# Fitting a minibinder to a ribonuclease P protein

A tyrosine projects from a β-strand of the ribonuclease P protein component of *Phascolarctobacterium faecium*. Small and hydrophobic residues lie nearby, with lysines and arginines around them. This is the target site for an 84-residue helical minibinder. Every structure and outcome described here is computed, and none comes from a binding experiment.

Target sequence: MVYTTGRSVVDSLSVLYVLPLDAEGPKIGFAVGKKIGNAVVRNRVKRMMREVFRHHKSELLTNVQLIWVARKKLAAADLKTYDRVFMRLAKRAALLK

Starting binder: GIIEELEEAYERGDVEEVLDLAIEFLEEKGFHESFSPEQRRLKRQILRELFEAIADDDDGDVDMDEDALRELISYVRRFQRAAQ

Predicted structure:
């Protein structure tokens, strides 16, 4: 399927939405809702997600924009878990070069 | 339902709640149903509005103007009708 429509992949820890991008990417947004925790918790989750994306960005297709959504169970996870989840979802979404 | 919650949050000006509700909507609908062409287009429009609100915000706060909020709610409403 050509990237003409949005798609998503999901597991118990997070969701990854994929949209086409008419510019050089990849670009990402991090969705960490109020149900995840207070501001301290939410900021930590976003920092973990940013670190994982920064680490893997060069491995991803460049014509995509992403929304990575945290679910509650991700909040307490360590960085290795964030990394594993992101890469598993990216592989399922066919985002790797 | 979710449309009423979205409209109530919108009228309060609670941008973060509107976005949280829209994400919950997509989590409930977007993973368990086969989508028509119109539903896929509407999902893309919803996701684009969410992306514009969160992708350019480095400090984790969301900012979405009134026109974008109104369009987001409209797309969610249309998606829900198309799913019925």
């Amino acid at each position: 399927m050509v990237y003409t429509t949005g798609r998503s992949v999901v597991d118990s820890l997070s969701v990854l939405y994929v949209l086409p991008l008419d510019a050089e990417g990849p670009k990402i947004g991090f969705a960490v809702g109020k149900k995840i925790g207070n501001a301290v918790v939410r900021n930590r989750v976003k920092r973990m997600m940013r670190e994982v994306f920064r680490h893997h960005k060069s491995e991803l297709l460049t014509n995509v924009q992403l929304i990575w959504v945290a679910r509650k169970k991700l909040a307490a996870a360590d960085l290795k878990t964030y990394d594993r989840v992101f890469m598993r979802l990216a592989k399922r979404a066919a985002l790797l070069k | 339902g979710i449309i009423e919650e979205l409209e109530e949050a919108y009228e309060r000006g609670d941008v973060e709640e509107v976005l949280d509700l829209a994400i919950e909507f997509l989590e409930e609908k977007g993973f368990h149903e086969s989508f028509s062409p119109e539903q896929r287009r509407l999902k893309r429009q919803i996701l684009r509005e969410l992306f514009e609100a969160i992708a350019d915000d480095d400090d984790g706060d969301v900012d979405m103007d009134e026109d974008a909020l109104r369009e987001l709610i409209s797309y969610v409403r249309r998606f829900q009708r198309a799913a019925q």

Initially, the binder's Leu26 and Leu47 rest against target Tyr17, while Phe51 and Ile54 cover neighboring strands. Its Asp14, Glu24 and Glu27 form salt bridges with target Lys34, Lys35 and Arg71, respectively.

All changes are in the binder. Each mutant is made from, and compared with, the best design so far, called the baseline.

## Mutant 1: Lys43→Phe + Ile54→Leu

Lys43 only grazes target Tyr17, and Ile54 lies against target Gly29, Ala31 and Ile67. The mutant is predicted to bind far more tightly and becomes the baseline.

The binder shifts, and Phe43 settles against the tyrosine. Leu54 leaves Ile67, still covers Gly29 and Ala31, and makes a backbone-to-backbone hydrogen bond with target Phe30. Binder Leu26 also gains a backbone hydrogen bond to Tyr17. Aromatic packing and a closer fit to the strand could both contribute, but their shares cannot be separated.

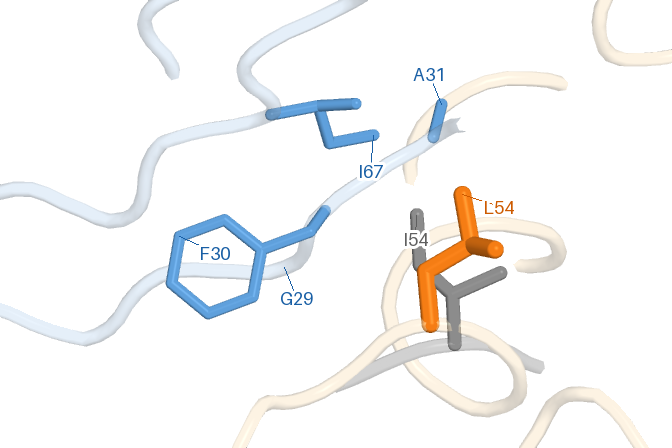
Ile54→Leu beside target Gly29, Phe30, Ala31 and Ile67, with the old side chain gray, the new one orange and target residues blue. Dashes in these pictures mark polar contacts in a single prediction; only those that persist from model to model count as bonds in the text.

## Mutant 2: Glu52→Asn

Glu52, in the third helix, has no lasting contact with the target. Its replacement comes out ahead in the prediction and is carried forward. Asn52 makes no lasting contact either, and binder Glu27 loses a backbone hydrogen bond to target Arg71, so the contacts do not explain the gain.

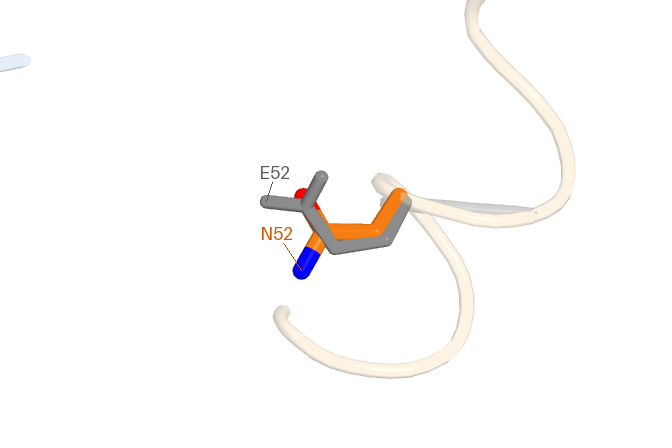
Glu52→Asn, with no target residue close enough to draw.

## Mutant 3: Arg40→Glu

Arg40, also in the third helix, hydrogen-bonds to the backbone of target Gly6. With the charge reversed, the binder is predicted to bind more weakly, and the baseline stands.

Glu40 finds no partner, and the binder shifts, losing the bond between its Leu26 and target Tyr17. A carboxylate cannot donate a hydrogen bond as arginine does, which may leave this end of the helix poorly anchored.

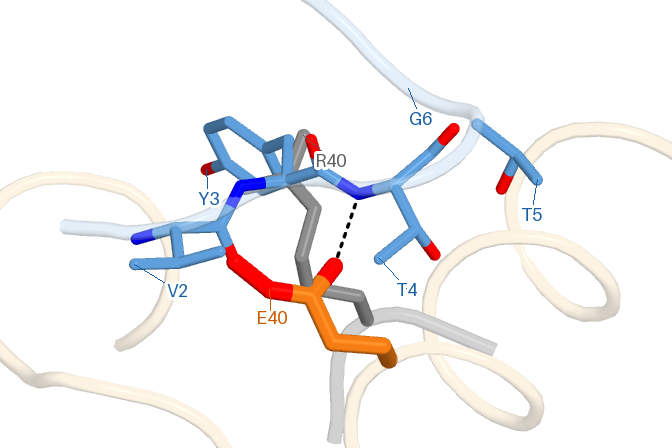
Arg40→Glu near target Val2 through Gly6.

## Mutant 4: Glu17→Asp + Asp20→Glu + Glu24→Ala + Leu26→Ile

In the second helix, Glu17 and Asp20 engage target Lys34, Glu24 pairs with target Lys35, and Leu26 touches target Tyr17 and Ile67. This mutant falls far behind in the prediction and is discarded.

Glu20 still holds Lys34, but Asp17 and Ala24 make no salt bridges, and Ile26 no longer reaches Ile67. Lost charge pairing is a plausible cause, although no single change is isolated.

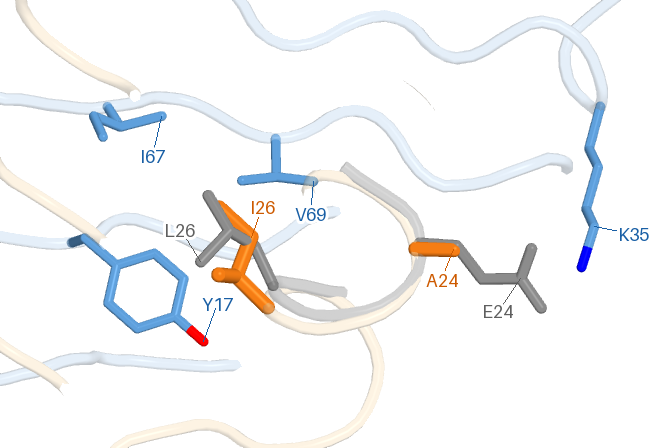
Leu26→Ile and Glu24→Ala with target Tyr17, Lys35, Ile67 and Val69.

## Mutant 5: Glu17→Asn + Glu24→Lys + Phe31→Met + Leu54→Gln

The two glutamates pair with target Lys34 and Lys35. Phe31, in a loop, touches target Gly6, Arg7, Ser8 and Tyr17, while Leu54 covers target Gly29 through Ala31. Predicted binding is far weaker, and the changes are dropped.

The mutant cannot be placed reliably on the target, so its contacts are unknown. Putting a positive charge near Lys35 and a polar amide on a nonpolar patch might both be costly.

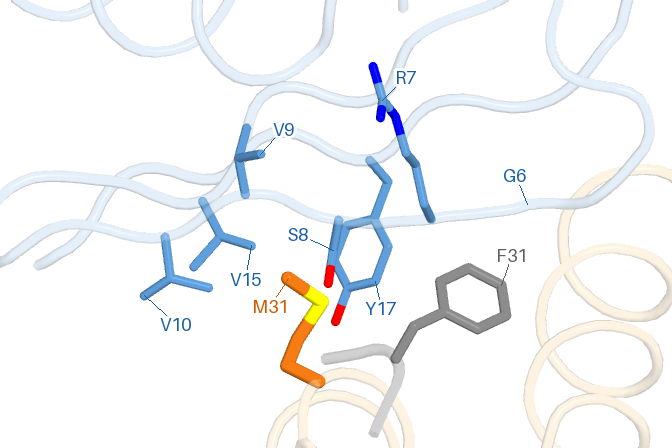
Phe31→Met, laid onto the baseline pose, near target Gly6 through Val10, Val15 and Tyr17.

## Mutant 6: Glu24→Tyr + Leu47→Phe

Glu24 forms a salt bridge with target Lys35, and Leu47 rests on target Tyr17 and Leu19. The pair comes out far behind in the prediction and is not kept.

Tyr24 has no steady partner. Phe47 extends its reach to target Gln65, Leu66 and Ile67, but the binder's Ile23, Leu26 and Arg40 each lose contact with part of the target. The bulkier ring may gain its contacts at their expense.

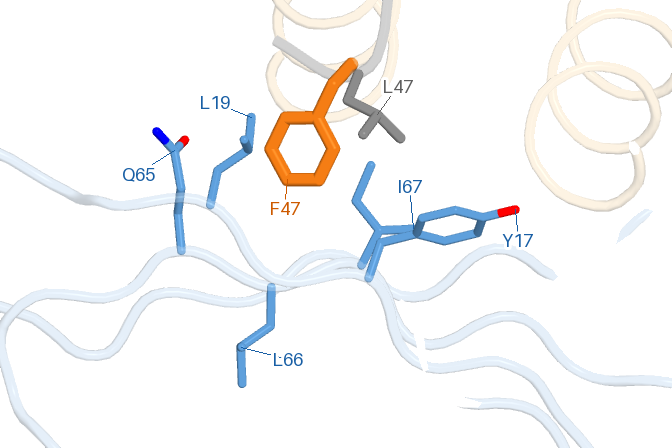
Leu47→Phe among target Tyr17, Leu19, Gln65, Leu66 and Ile67.

## Mutant 7: Arg40→Met

Here methionine replaces the arginine that bonds to the backbone of target Gly6. The mutant is predicted to bind far more weakly, leaving the baseline unchanged. No dependable binding arrangement emerges. Like glutamate, methionine has no side-chain hydrogen-bond donor, and it may be too nonpolar for a position facing exposed backbone.

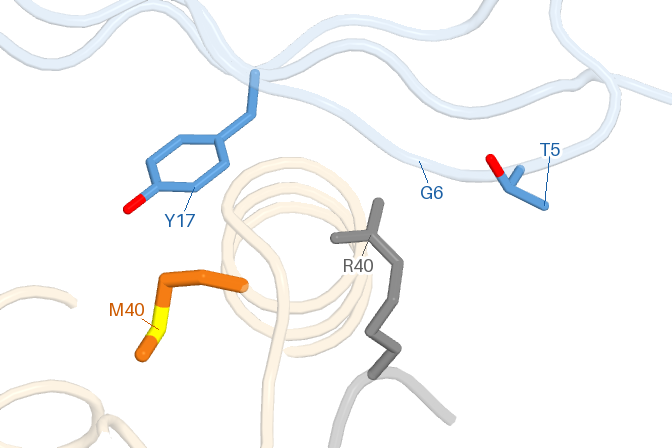
Arg40→Met, laid onto the baseline pose, near target Thr5, Gly6 and Tyr17.

## Mutant 8: Glu16→Leu + Asp20→Leu + Phe43→His + Asp57→Glu

Glu16 and Asp20 both hold target Lys34, Phe43 lies against target Tyr17, and Asp57 brushes target Arg50. The prediction puts this mutant far behind, and it is set aside.

The binder shifts. Leu16 only skims target Val32 and Gly33, Leu20 moves to target Val69, His43 leaves the tyrosine, and Glu57 has no stable contact. Losing both the polar grip on Lys34 and the aromatic packing probably contributes.

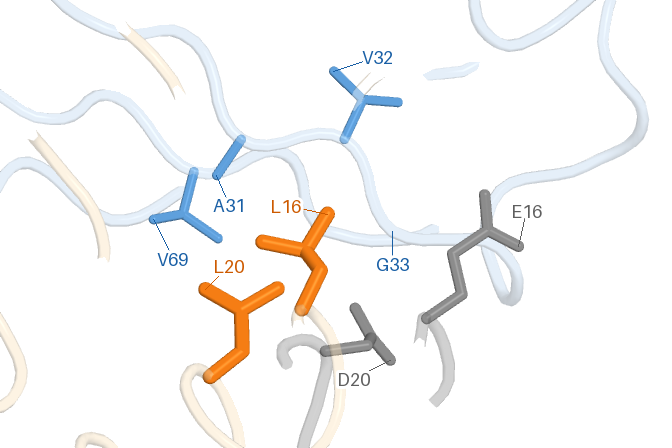
Asp20→Leu and Glu16→Leu near target Ala31, Val32, Gly33 and Val69, with the old binder laid onto the new pose.

## Mutant 9: Asp20→Gly + Glu27→Tyr

Asp20 hydrogen-bonds to the backbone of target Lys34, and Glu27 forms a salt bridge with target Arg71. Binding is predicted to be much weaker, so neither change is retained.

The binder adopts a different pose, with Tyr27 against target Gly6, Arg7, Val18 and Pro20 and Gly20 just reaching target Tyr17. The acids may have helped orient the second helix, which glycine could also destabilize.

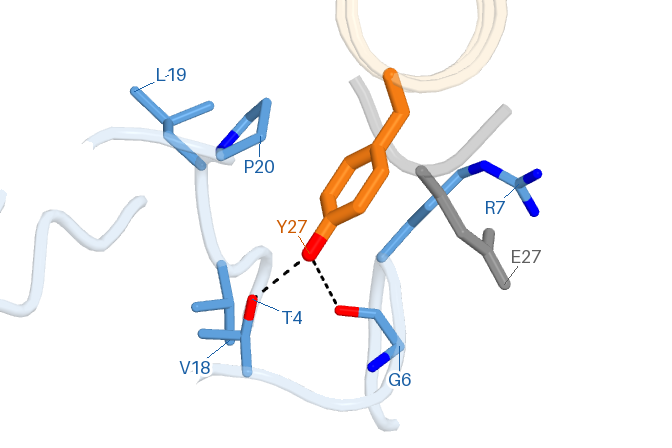
Glu27→Tyr near target Gly6, Arg7, Val18 and Pro20, with the old binder laid onto the new pose.

## Mutant 10: Glu24→Tyr

This change is now made alone, at the glutamate paired with target Lys35. It comes out behind in the prediction and is not adopted.

Tyr24 leans against the lysine, but a neutral ring apparently cannot make up for the salt bridge. The larger predicted loss in mutant 6 suggests that Phe47 adds a penalty there.

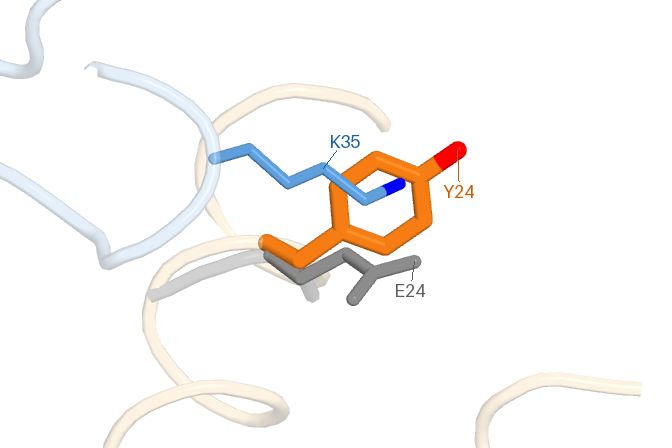
Glu24→Tyr beside target Lys35.

## Mutant 11: Asp58→Ala

Asp58 sits in a loop with no steady target contact. Predicted binding is essentially unchanged, and the baseline stays. Ala58 likewise has no partner, although binder Glu27 regains its backbone hydrogen bond to target Arg71. An acid without a partner seems to contribute little here, even against a basic target.

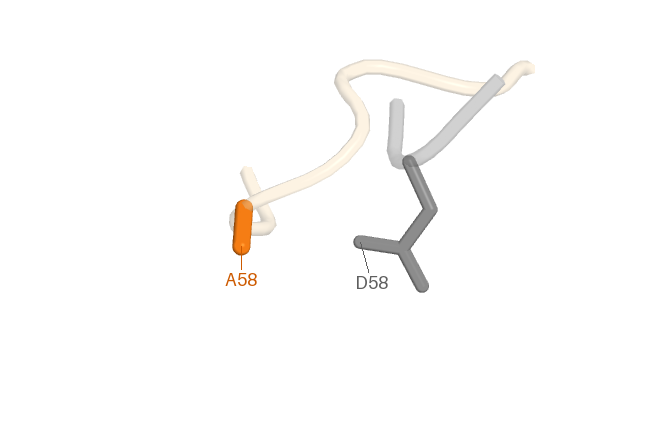
Asp58→Ala, with the old binder laid onto the new pose and no target residue close enough to draw.

## Mutant 12: Leu26→Phe + Arg44→Ala + Leu50→Thr + Asp57→Leu

Leu26 contacts target Tyr17 and Ile67, and Arg44 rests on target Leu19. Leu50 and Asp57 lightly touch target Ile67 and Arg50, respectively. The combination is predicted to bind more weakly and is dropped.

Ala44 meets target Thr5, and Leu57 makes a backbone hydrogen bond with target Arg50. However, neither Phe26 nor Thr50 touches Ile67, and binder Glu27 loses its salt bridge with target Arg71. These losses may outweigh the gains.

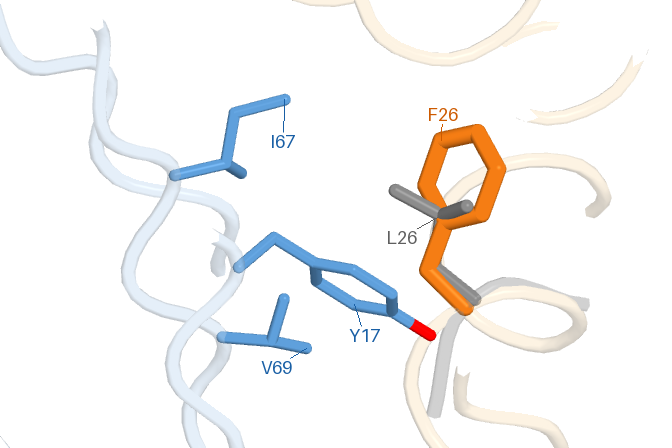
Leu26→Phe with target Tyr17, Ile67 and Val69.

## Mutant 13: Glu27→Tyr + Lys29→Leu

Glu27 pairs with target Arg71, while Lys29 only grazes target Tyr17. This mutant trails far behind the baseline in the prediction and goes no further.

The binder docks differently, with Tyr27 against target Arg7 and Val18 through Pro20, and Leu29 without a partner. Mutant 9 shares both the tyrosine and a changed pose, casting suspicion on position 27, though neither tests it alone.

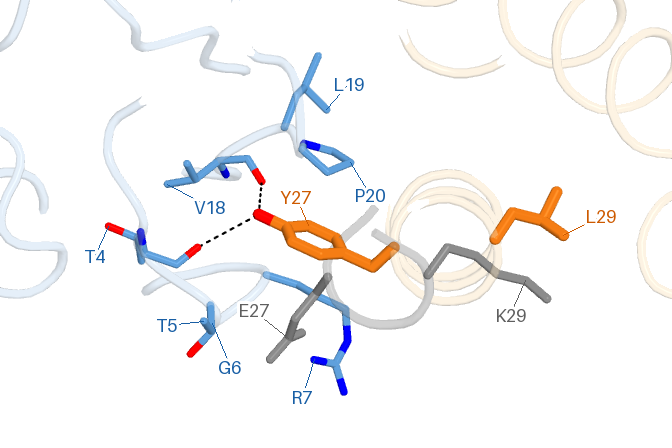
Glu27→Tyr near target Arg7, Val18, Leu19 and Pro20, with the old binder laid onto the new pose.

## Mutant 14: Ile23→Val + Leu54→Ile

Ile23 touches target Ala31 and Gly33, and Leu54 spans target Gly29, Phe30 and Ala31. The mutant is predicted to bind far more weakly and is rejected.

Val23 loses Gly33, Ile54 loses Phe30, and binder Leu26 slips off target Ile67. A stretch of small target residues probably needs the binder to supply the right bulk and shape, so even conservative changes can matter. The result fits a preference for Leu54 without proving one.

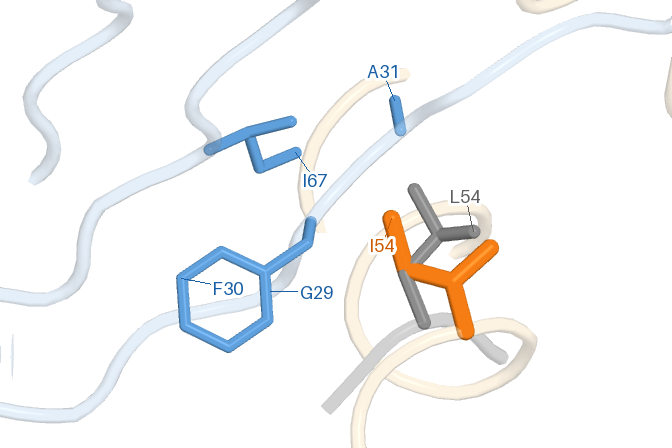
Leu54→Ile beside target Gly29, Phe30, Ala31 and Ile67.

## Mutant 15: Arg40→Gln + Arg44→Thr + Asp61→Arg + Glu71→Arg

Arg40 bonds to the backbone of target Gly6, and Arg44 lies against target Leu19. Asp61 and Glu71 have no lasting target contacts. The mutant is predicted to bind more tightly and becomes the baseline.

Gln40 rests on target Thr5. Thr44 touches target Thr5 and Pro20 and takes over the hydrogen bond to Gly6, which may explain why Arg40 can be spared here. Binder Arg48 now covers Leu19 and Leu26 reaches target Val69, while Glu27 trades its salt bridge with target Arg71 for a backbone hydrogen bond. The new arginines make no steady contacts, and the gain belongs to the set as a whole.

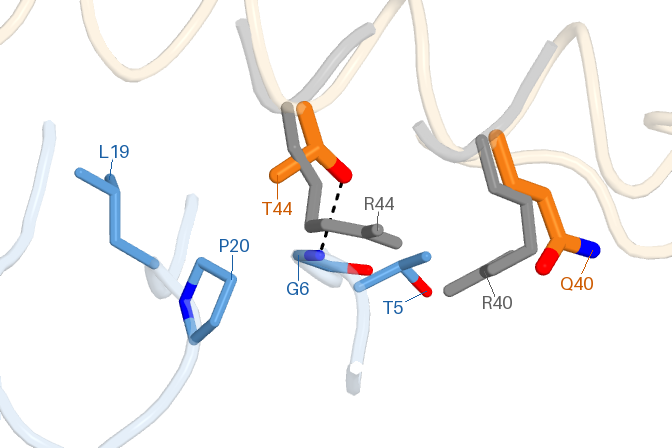
Arg44→Thr and Arg40→Gln with target Thr5, Gly6, Leu19 and Pro20.

## Mutant 16: Ile23→Leu + Met64→Leu

Ile23 sits against target Ala31, whereas Met64 lies in a loop with no target partner. The pair comes out behind in the prediction and is not kept.

Leu23 only brushes target Tyr17, Ala31 and Val69, and Leu64 remains without a partner. Binder Leu26 loses its hydrogen bond to Tyr17 and its contact with target Ile67. Looser packing at position 23 is a possible cause.

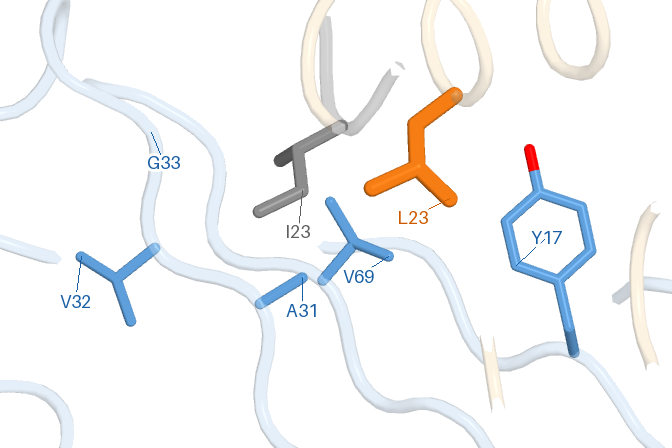
Ile23→Leu near target Tyr17, Ala31, Val32, Gly33 and Val69.

## Mutant 17: Ile23→Phe + Phe31→Val + Asp59→Gly + Val62→Pro

Ile23 contacts target Ala31, Phe31 contacts target Gly6 through Ser8 and Tyr17, and Asp59 pairs with target Arg50. Val62 has no steady partner. The prediction puts this mutant about level with the baseline, which is retained.

Phe23 spreads across target Tyr17, Ala31, Ile67 and Val69, while Val31, Gly59 and Pro62 make no lasting contacts. Binder Leu26 again loses its hydrogen bond to Tyr17, but Asp14 and Glu27 gain salt bridges with target Lys34 and Arg71. Gains and losses may roughly cancel.

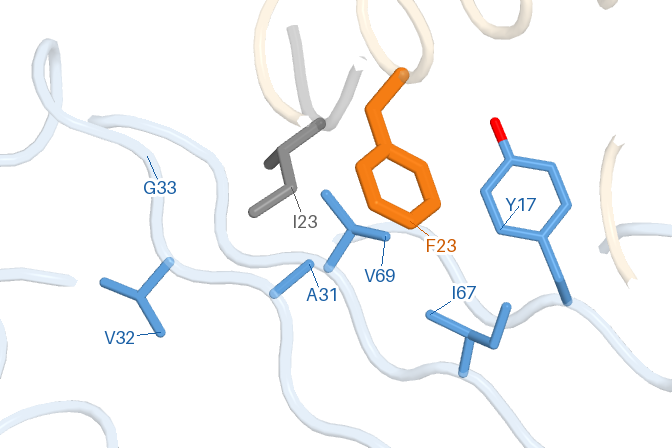
Ile23→Phe among target Tyr17, Ala31, Ile67 and Val69.

## Mutant 18: Ile23→Phe + Glu27→Arg + Phe31→Leu + Leu54→Lys

Ile23 and Leu54 flank target Ala31, and Phe31 lies by target Gly6, Arg7 and Tyr17. Glu27 pairs with target Lys35 and touches target Val69 and Arg71. Far weaker binding is predicted, and the baseline stands.

The mutant has no trustworthy placement on the target. Since mutant 17 tolerates Phe23 and the loss of Phe31, the new charges are likelier causes: Arg27 would face basic residues, and Lys54 a nonpolar patch.

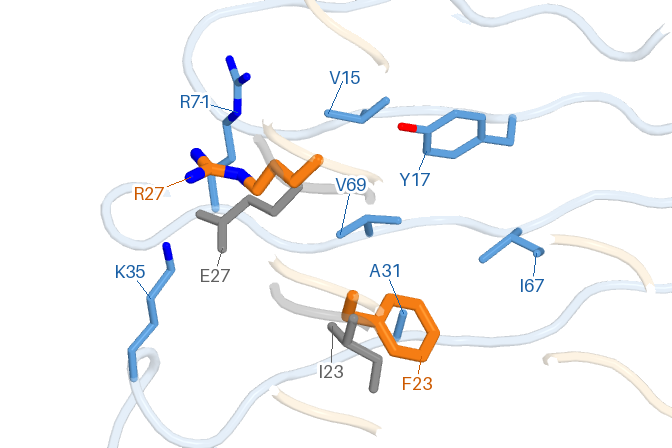
Glu27→Arg and Ile23→Phe, laid onto the baseline pose, near target Tyr17, Ala31, Lys35, Val69 and Arg71.

## What the target wants from a binder

The best design is mutant 15, carrying Arg40→Gln + Lys43→Phe + Arg44→Thr + Glu52→Asn + Ile54→Leu + Asp61→Arg + Glu71→Arg. It is predicted to bind far more tightly than the starting binder, with a confidently modelled interface.

Final binder: GIIEELEEAYERGDVEEVLDLAIEFLEEKGFHESFSPEQQRLFTQILRELFNALADDDDGRVDMDEDALRRLISYVRRFQRAAQ

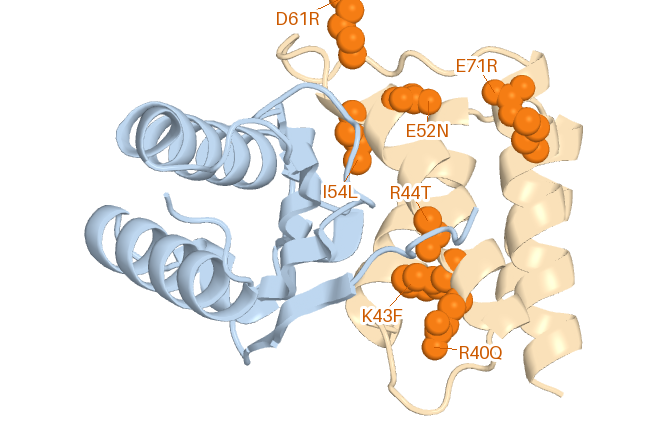
The final complex, with the target pale blue, the binder pale orange and side chains that differ from the start as orange spheres.

The predictions favor a hydrophobic center, with the binder's Leu26, Phe31, Phe43 and Leu47 around target Tyr17. Binder Phe51 covers target Leu19, Ile28 and Ile67, while Ile23 and Leu54 fit against the strand bearing target Ala31. Much of this evidence comes from combined changes, so individual preferences remain tentative.

At the edges, the predictions favor acids at binder positions 20, 24 and 27, toward target Lys34, Lys35 and Arg71, although Glu24 is not among the final design's steady contacts. They also favor a hydrogen-bond donor for the backbone of target Gly6, supplied by either Arg40 or Thr44.

The changes to avoid, judging by the predictions, are those that strip acids from the second helix, point positive charges at the basic edge, put polar side chains at position 54, enlarge Leu47, or leave Gly6 without a partner.